A binder for this site on the NUMOD4 domain-containing protein had to satisfy several kinds of chemistry at once: exposed β-strand backbone that needed hydrogen-bond partners, aromatic and aliphatic side chains that needed cover, and a border rich in lysine and arginine. All structures and binding outcomes described here came from computation, not experiment.

The target sequence was: MEVEEELPEWEAVEEPYKYGEYTLYTKEVTLRGGRKQRIYFFSKKKQENAKPCPLPSGYEVLVNEKTGLPFLKKK

The starting design, a 75-residue minibinder, was: EEEFDFSQNPPVQIDGEPDNFTVTAADHDIDIEAEEEDGGIRYYIKLTDDKVIYYFDFYFKDGKLILQSYRRVPQ

Modelled complex:
Amino acid sequence: MEVEEELPEWEAVEEPYKYGEYTLYTKEVTLRGGRKQRIYFFSKKKQENAKPCPLPSGYEVLVNEKTGLPFLKKK
Amino acid sequence: EEEFDFSQNPPVQIDGEPDNFTVTAADHDIDIEAEEEDGGIRYYIKLTDDKVIYYFDFYFKDGKLILQSYRRVPQ
Repeated sequence: MEVEEELPEWEAVEEPYKYGEYTLYTKEVTLRGGRKQRIYFFSKKKQENAKPCPLPSGYEVLVNEKTGLPFLKKK
Repeated sequence: EEEFDFSQNPPVQIDGEPDNFTVTAADHDIDIEAEEEDGGIRYYIKLTDDKVIYYFDFYFKDGKLILQSYRRVPQ
């Protein structure tokens, strides 16, 4: 049974999604009224205020051909 | 549609829907905060590298992400 406290085991269970040198990160922010908004980042630089994460269900990765940057798109 | 020209600097991909928001920036620390405003979501984005800090203020409502303000601060 896995622990929800985000201990080191999370890193051993699921691999963070990567696109070339980019790593996918996630963070939740709490809006006024208690509603939550989940935010995803791609970056080559380590993001200390977010957690590496696998690709979320229901999303696909697309690449902007002009810039070469990956981004998420909901299926 | 890309009304803001991100090809100049920094190369940034920003995309979002009400239940998720994606930022891609290769070489920056990425800080995002959000709050609800008038039925939409306002996103405050700060991109930082060792030379410049970029501040973006976006408003997302009715499926549209609109740049409200932009500021570049040399370091």

In the starting model, the binder's third strand paired with the target's backbone at Y40 and F42, while its second and fourth strands made contacts on either side. Each candidate was built from and compared with the parent, the best design at that point. Mutated positions always belong to the binder.

The first candidate changed E to N at position 2, a loop residue with no persistent target contact. In the presence of this mutation, predicted binding appeared diminished, and the parent was kept. N2 made no lasting contact either, although the salt bridge from binder D19 to target K74 disappeared, as did the backbone pairing of binder A25 with target F42. Nothing local explained these changes.

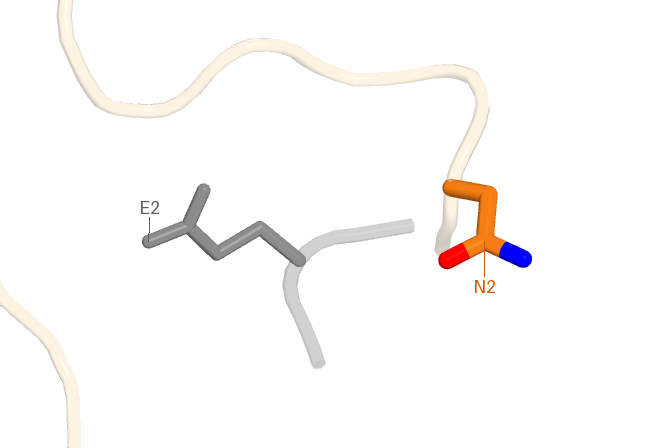
E to N at position 2, with the old binder laid onto the new pose and no target residue near enough to draw (close-ups show old side chains in gray, new ones in orange and target residues in blue). Dashes in these pictures mark polar contacts in a single prediction; the discussion ignores those that don't recur across predictions.

The next candidate combined S to Y at position 7, V to W at position 23 and I to F at position 32. S7 had no stable contact, V23 paired with the backbone of target Y40 and F42, and I32 lay against target I39 and F41 while its backbone bonded to K27. The predicted consequence for complex formation was a large loss, and the candidate was discarded. It could not be placed reliably on the target. Larger rings may have crowded the paired strands, but no mutation could be singled out.

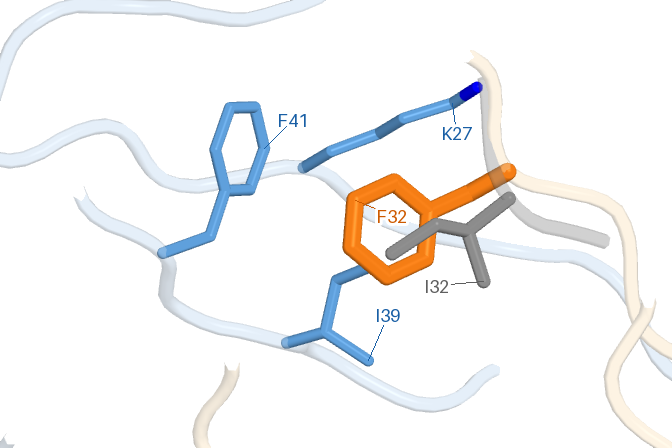
I to F at position 32, with target K27, I39 and F41.

Another candidate carried E to L at position 17, D to N at position 19 and V to L at position 23. E17 rested against target K74, D19 formed a salt bridge with it, and V23 sat in the paired strand. According to the prediction, these mutations probably left the binder binding far less tightly, so the parent stood. No dependable pose emerged. Removing acidic groups beside a lysine was one possible cause, and disturbing the paired strand was another.

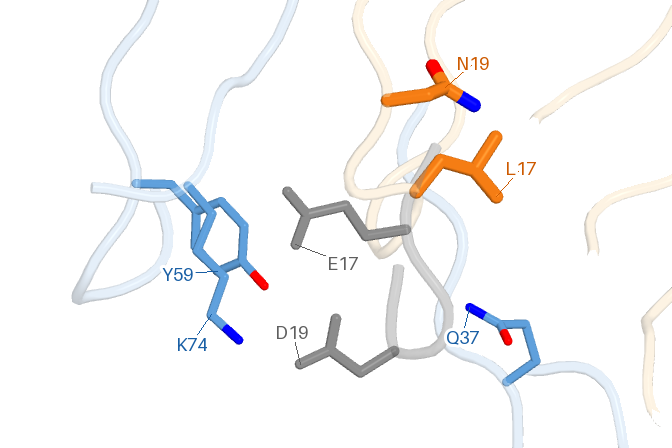
D to N at position 19 and E to L at position 17, laid onto the parent's pose, with target Q37, Y59 and K74.

A to P at position 26 was tested with D to N at position 29 and I to V at position 32. In its loop, A26 touched target Y22 and K44 and made backbone bonds to S43 and K44. D29 formed a salt bridge with target K45, and I32 covered target I39 and F41. Predicted affinity for this variant went up, and it became the parent. P26 kept the alanine's contacts and added target L69 and a backbone bond to K45. N29 gave up the salt bridge, while V32 preserved the isoleucine's contacts. Proline may have stiffened the loop in a suitable shape, although this candidate could not separate the contributions.

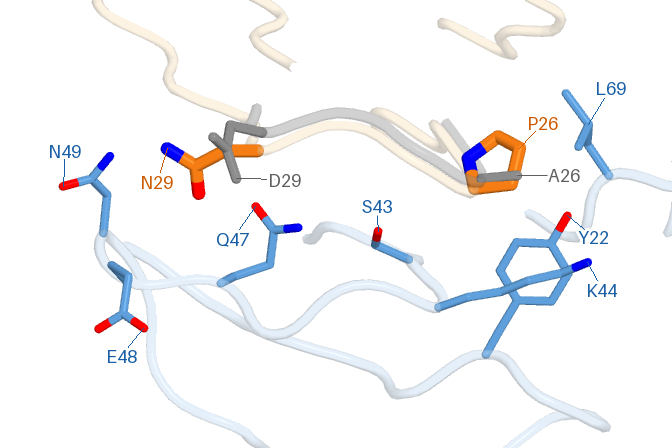
A to P at position 26 and D to N at position 29, with target Y22, S43, K44, Q47, E48, N49 and L69.

E to Q at position 36 neutralized a residue that lay against target L31 and R35 and formed a salt bridge with the arginine. The mutation seemed to leave predicted affinity intact and was not adopted. Q36 only grazed those residues, suggesting that the salt bridge contributed little, as is common when ion pairs compete with water.

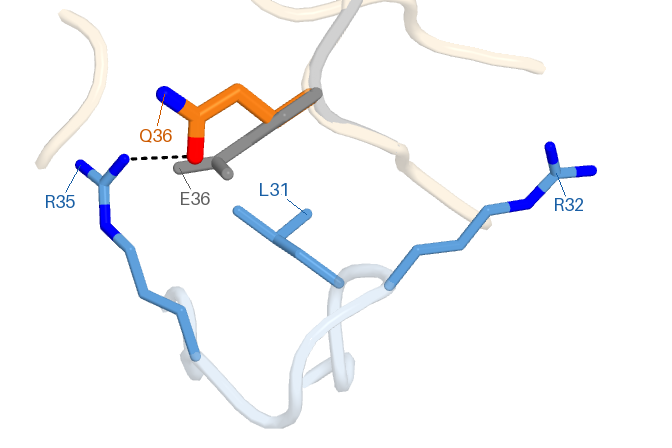
E to Q at position 36, with target L31, R32 and R35.

H to F at position 28 altered a loop residue whose backbone bonded to target Q47. In its presence, modelled binding appeared unaffected, and the parent was retained. F28 kept that bond and added another from its backbone to target S43. Because these contacts used the main chain, the choice of ring probably mattered little.

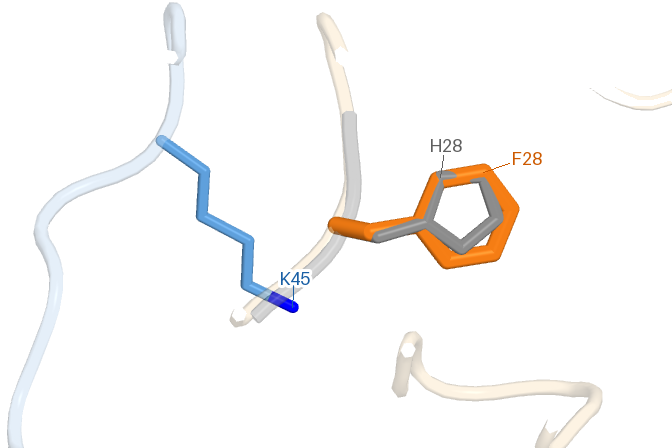
H to F at position 28, with target K45.

Q to I at position 13, P to Y at position 18 and T to I at position 24 were introduced together. Q13 hydrogen-bonded to target N64 and touched L69 and F71, and the backbone of P18 bonded to target Q37. T24 sat among target Y22, F42, L69 and P70, bonding to the backbone of P70. The computed effect on complex formation was a large loss, and the mutations were dropped. The model found no trustworthy placement. Isoleucine cannot supply the side-chain hydrogen bonds of glutamine or threonine, which offered a plausible but untested explanation.

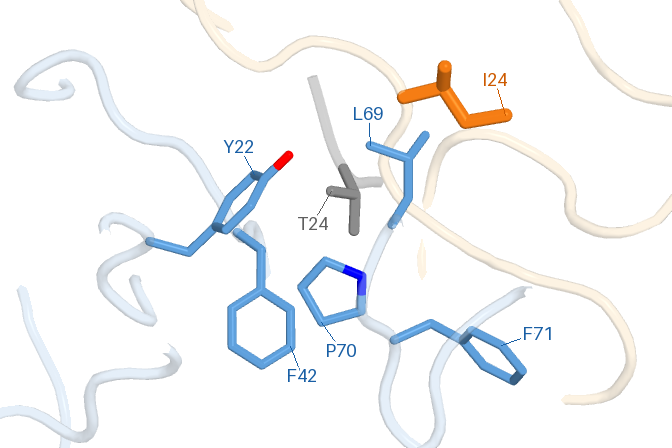
T to I at position 24, laid onto the parent's pose, with target Y22, F42, L69, P70 and F71.

F to L at position 21 replaced a residue that touched target I39 and paired with the backbone of Y40. In the model, this probably left the binder binding more tightly, and it was carried forward. L21 lost the I39 contact but paired with both R38 and Y40 of the target, and neighboring binder N20 came to rest on R38. The smaller side chain may have let the strands close over a longer stretch.

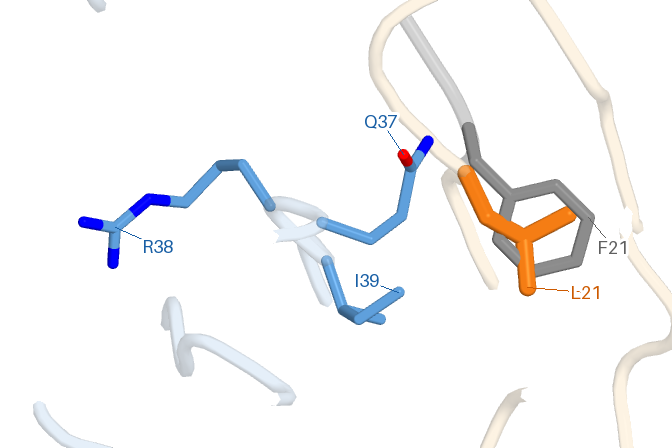
F to L at position 21, with target Q37, R38 and I39.

The following candidate had Q to V at position 13, V to E at position 23 and E to A at position 33. Q13 engaged target N64, L69 and F71, V23 paired with target Y40 and F42, and E33 formed a salt bridge with target K27. Predicted affinity went down sharply, and the parent remained. The binder's position became uncertain. The loss of polar contacts could have been responsible, as could replacing strand-favoring valine with a charged residue.

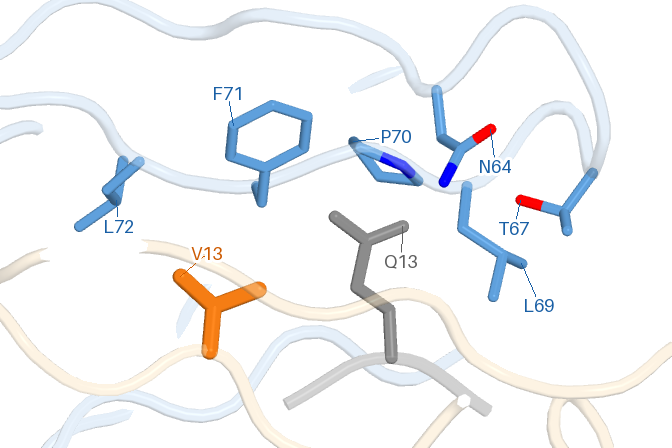
Q to V at position 13, laid onto the parent's pose, with target N64, T67, L69, P70, F71 and L72.

E to L at position 17 was then combined with T to V at position 22 and I to F at position 30. E17 now only brushed target Q37 and L72 to K74, T22 lay on target Y40 and F71, and I30 contacted target F41 and Q47. The combination seemed to diminish predicted affinity greatly and was rejected. L17 just skimmed target Q37, V22 shifted to target L72, and F30 touched target I39 and F41 while keeping its backbone bond to Q47. Binder Q13 and D15 also lost contacts, hinting that the second strand had been displaced.

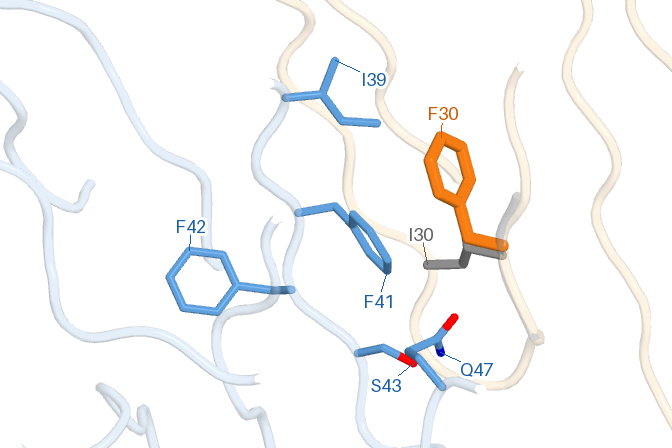
I to F at position 30, with target I39, F41, F42, S43 and Q47.

D to H at position 15 changed a second-strand residue lying against target F71. In its presence, predicted binding appeared enhanced, and this candidate became the parent. H15 stayed on F71 and added a hydrogen bond to the backbone of target L72, while binder D5 gained contacts with target N64 and T67. A ring able to donate a hydrogen bond likely suited this aromatic patch better than a carboxylate.

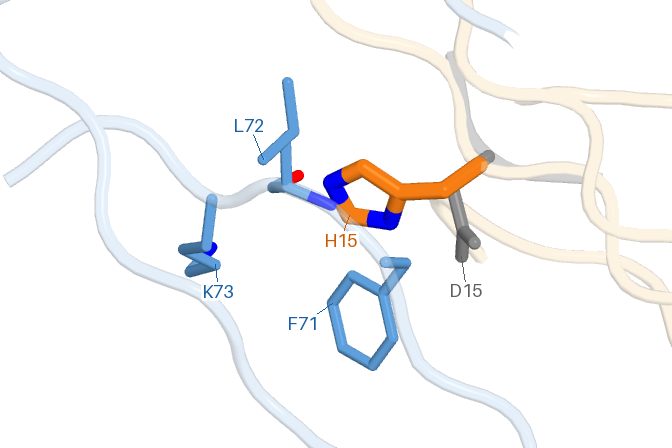
D to H at position 15, with target F71, L72 and K73.

A to F at position 34 enlarged a residue that scarcely reached target V29, T30 and L31. The predicted result for complex formation was a large loss, so alanine stayed. F34 made contact with target V29, L31, Q37 and I39, but binder E17, N20 and N29 lost interactions with target K74, R38 and E48, respectively. The added bulk may have pried the wider interface out of alignment.

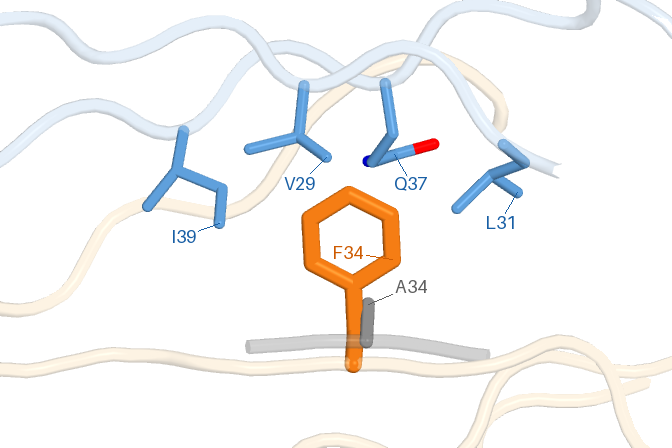
A to F at position 34, with target V29, L31, Q37 and I39.

F to L at position 6 accompanied E to D at positions 17 and 36. F6 grazed target T67 and L69, E17 now bonded to the backbone of target K74, and E36 engaged target L31 and R35. By prediction, the binder probably bound less tightly, and the parent was kept. L6 had no lasting contact, D17 lost the hydrogen bond, and D36 retained the salt bridge. Binder L21 also lost its pairing with target R38. Aspartate may have been too short at position 17, though that mutation was not tested alone.

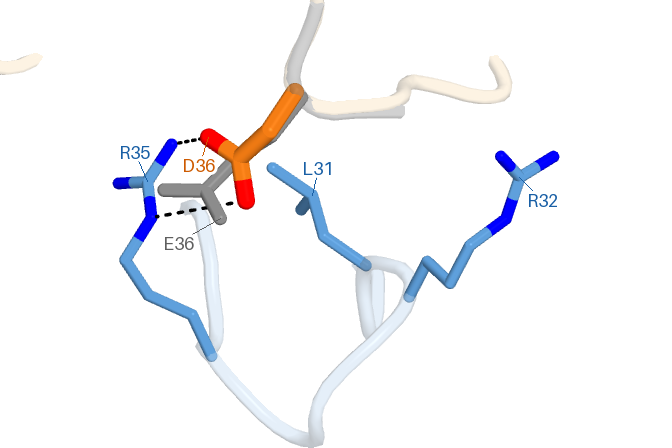
E to D at position 36, with target L31, R32 and R35.

E to K at position 17 reversed the charge of the residue bonded to the backbone of target K74. Predicted affinity went down steeply, and the mutation was discarded. K17 made only glancing contact with target Q37, and binder D19 and N20 lost contacts with target Y59 and R38. Repulsion from the target's lysines may have contributed. Considered with the leucine and aspartate candidates, the result suggested a need for both the charge and the reach of glutamate.

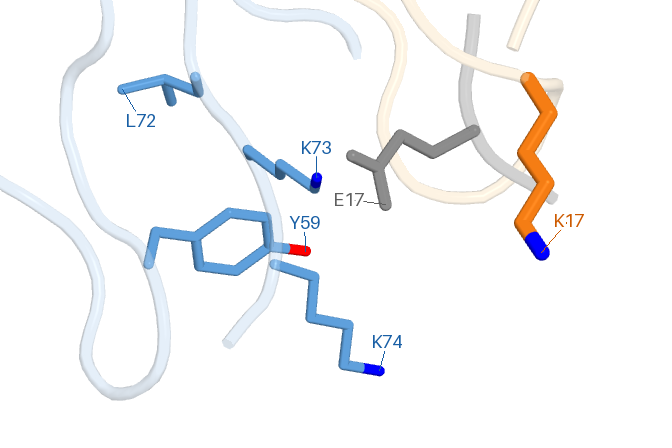
E to K at position 17, with target Y59, L72, K73 and K74.

T to V at position 22, N to S at position 29 and A to V at position 34 formed another candidate. T22 touched target Y40, F42 and F71, N29 now bonded to the backbone of target E48, and A34 lay just within reach of target V29 to L31. Together they seemed to diminish computed affinity greatly, and none was kept. V22 exchanged target F42 for L72, S29 lost the E48 bond, and V34 pressed against target V29, L31 and Q37. Crowding at position 34 would fit the phenylalanine result, but the other mutations could also have mattered.

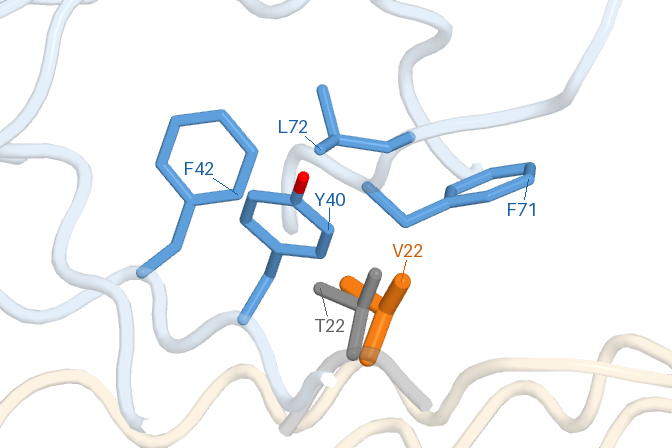
T to V at position 22, with target Y40, F42, F71 and L72.

V to I at position 32 restored the starting residue where valine covered target I39 and F41 and made a backbone bond to K27. In the presence of isoleucine, predicted binding appeared diminished, and valine was retained. I32 kept the hydrophobic contacts but lost the backbone bond, and binder D31 lost its salt bridge with target K27. In this parent, the extra carbon may have held the fourth strand away, suggesting that valine had contributed to the earlier gain.

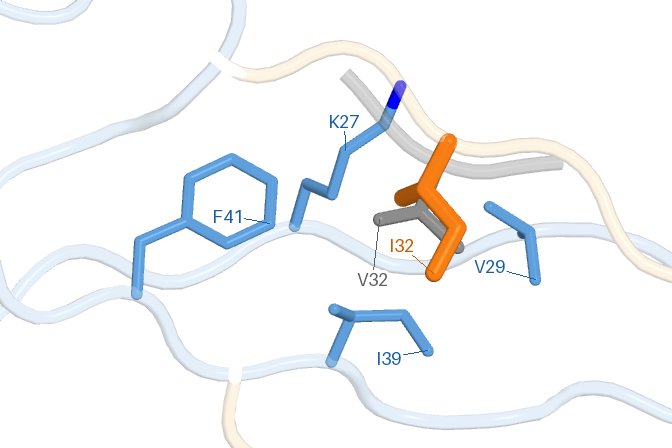
V to I at position 32, with target K27, V29, I39 and F41.

N to F at position 20 was combined with A to N at position 25 and I to N at position 41. N20 touched target R38, Y40 and Y59, hydrogen-bonding to Y59. A25 made backbone bonds to target F42 and S43, and I41 rested on target Q37. Complex formation was predicted to be essentially unchanged, and the parent stood. F20 lost the hydrogen bond but also reached target L72 and K73, N25 kept the backbone bonds, and N41 bonded to target R35 and Q37. Gains and losses may have offset each other.

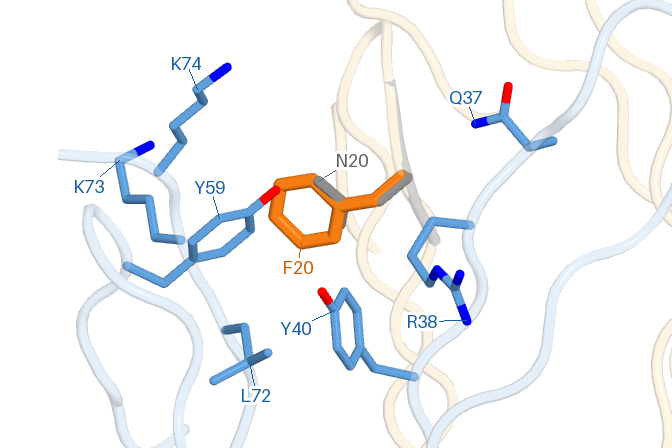
N to F at position 20, with target Q37, R38, Y40, Y59, L72, K73 and K74.

The best design overall carried H15, L21, P26, N29 and V32. It had a confidently modelled interface and was predicted to bind far better than the starting design.

Its sequence was: EEEFDFSQNPPVQIHGEPDNLTVTAPDHNIDVEAEEEDGGIRYYIKLTDDKVIYYFDFYFKDGKLILQSYRRVPQ

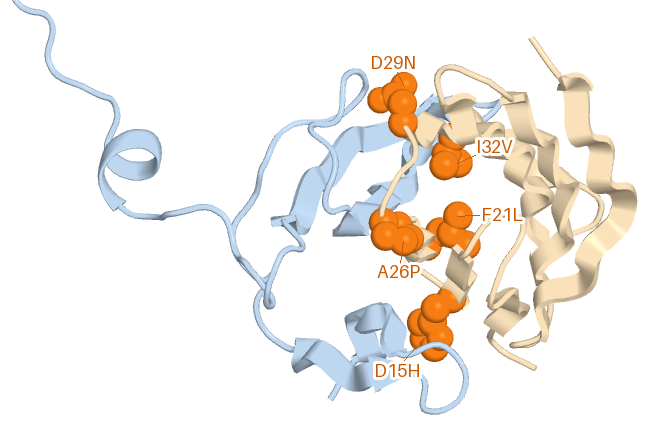
The final complex, with the target in pale blue, the binder in pale orange and side chains that differ from the start as orange spheres.

The predictions favored a binder whose positions 21 to 26 followed the target's backbone from R38 to K45, with leucine preferred to phenylalanine at 21 and proline at 26 as part of a successful combination. Around target F71, they favored side chains that combined surface contact with hydrogen bonding. H15 had direct support, whereas binder Q13, T22 and T24, like V23, were replaced only in combinations, all unfavorable. Position 17 was best served by glutamate near target K74. Beside the target's V29, I39 and F41, compact residues were preferred: valine at binder position 32 and alanine at 34. Positions 28 and 36 tolerated the single substitutions tried. The changes to avoid were added bulk at 32 or 34, a positive charge at 17 and, for less clear reasons, asparagine in place of binder E2, which formed a salt bridge with target K73 in the final model.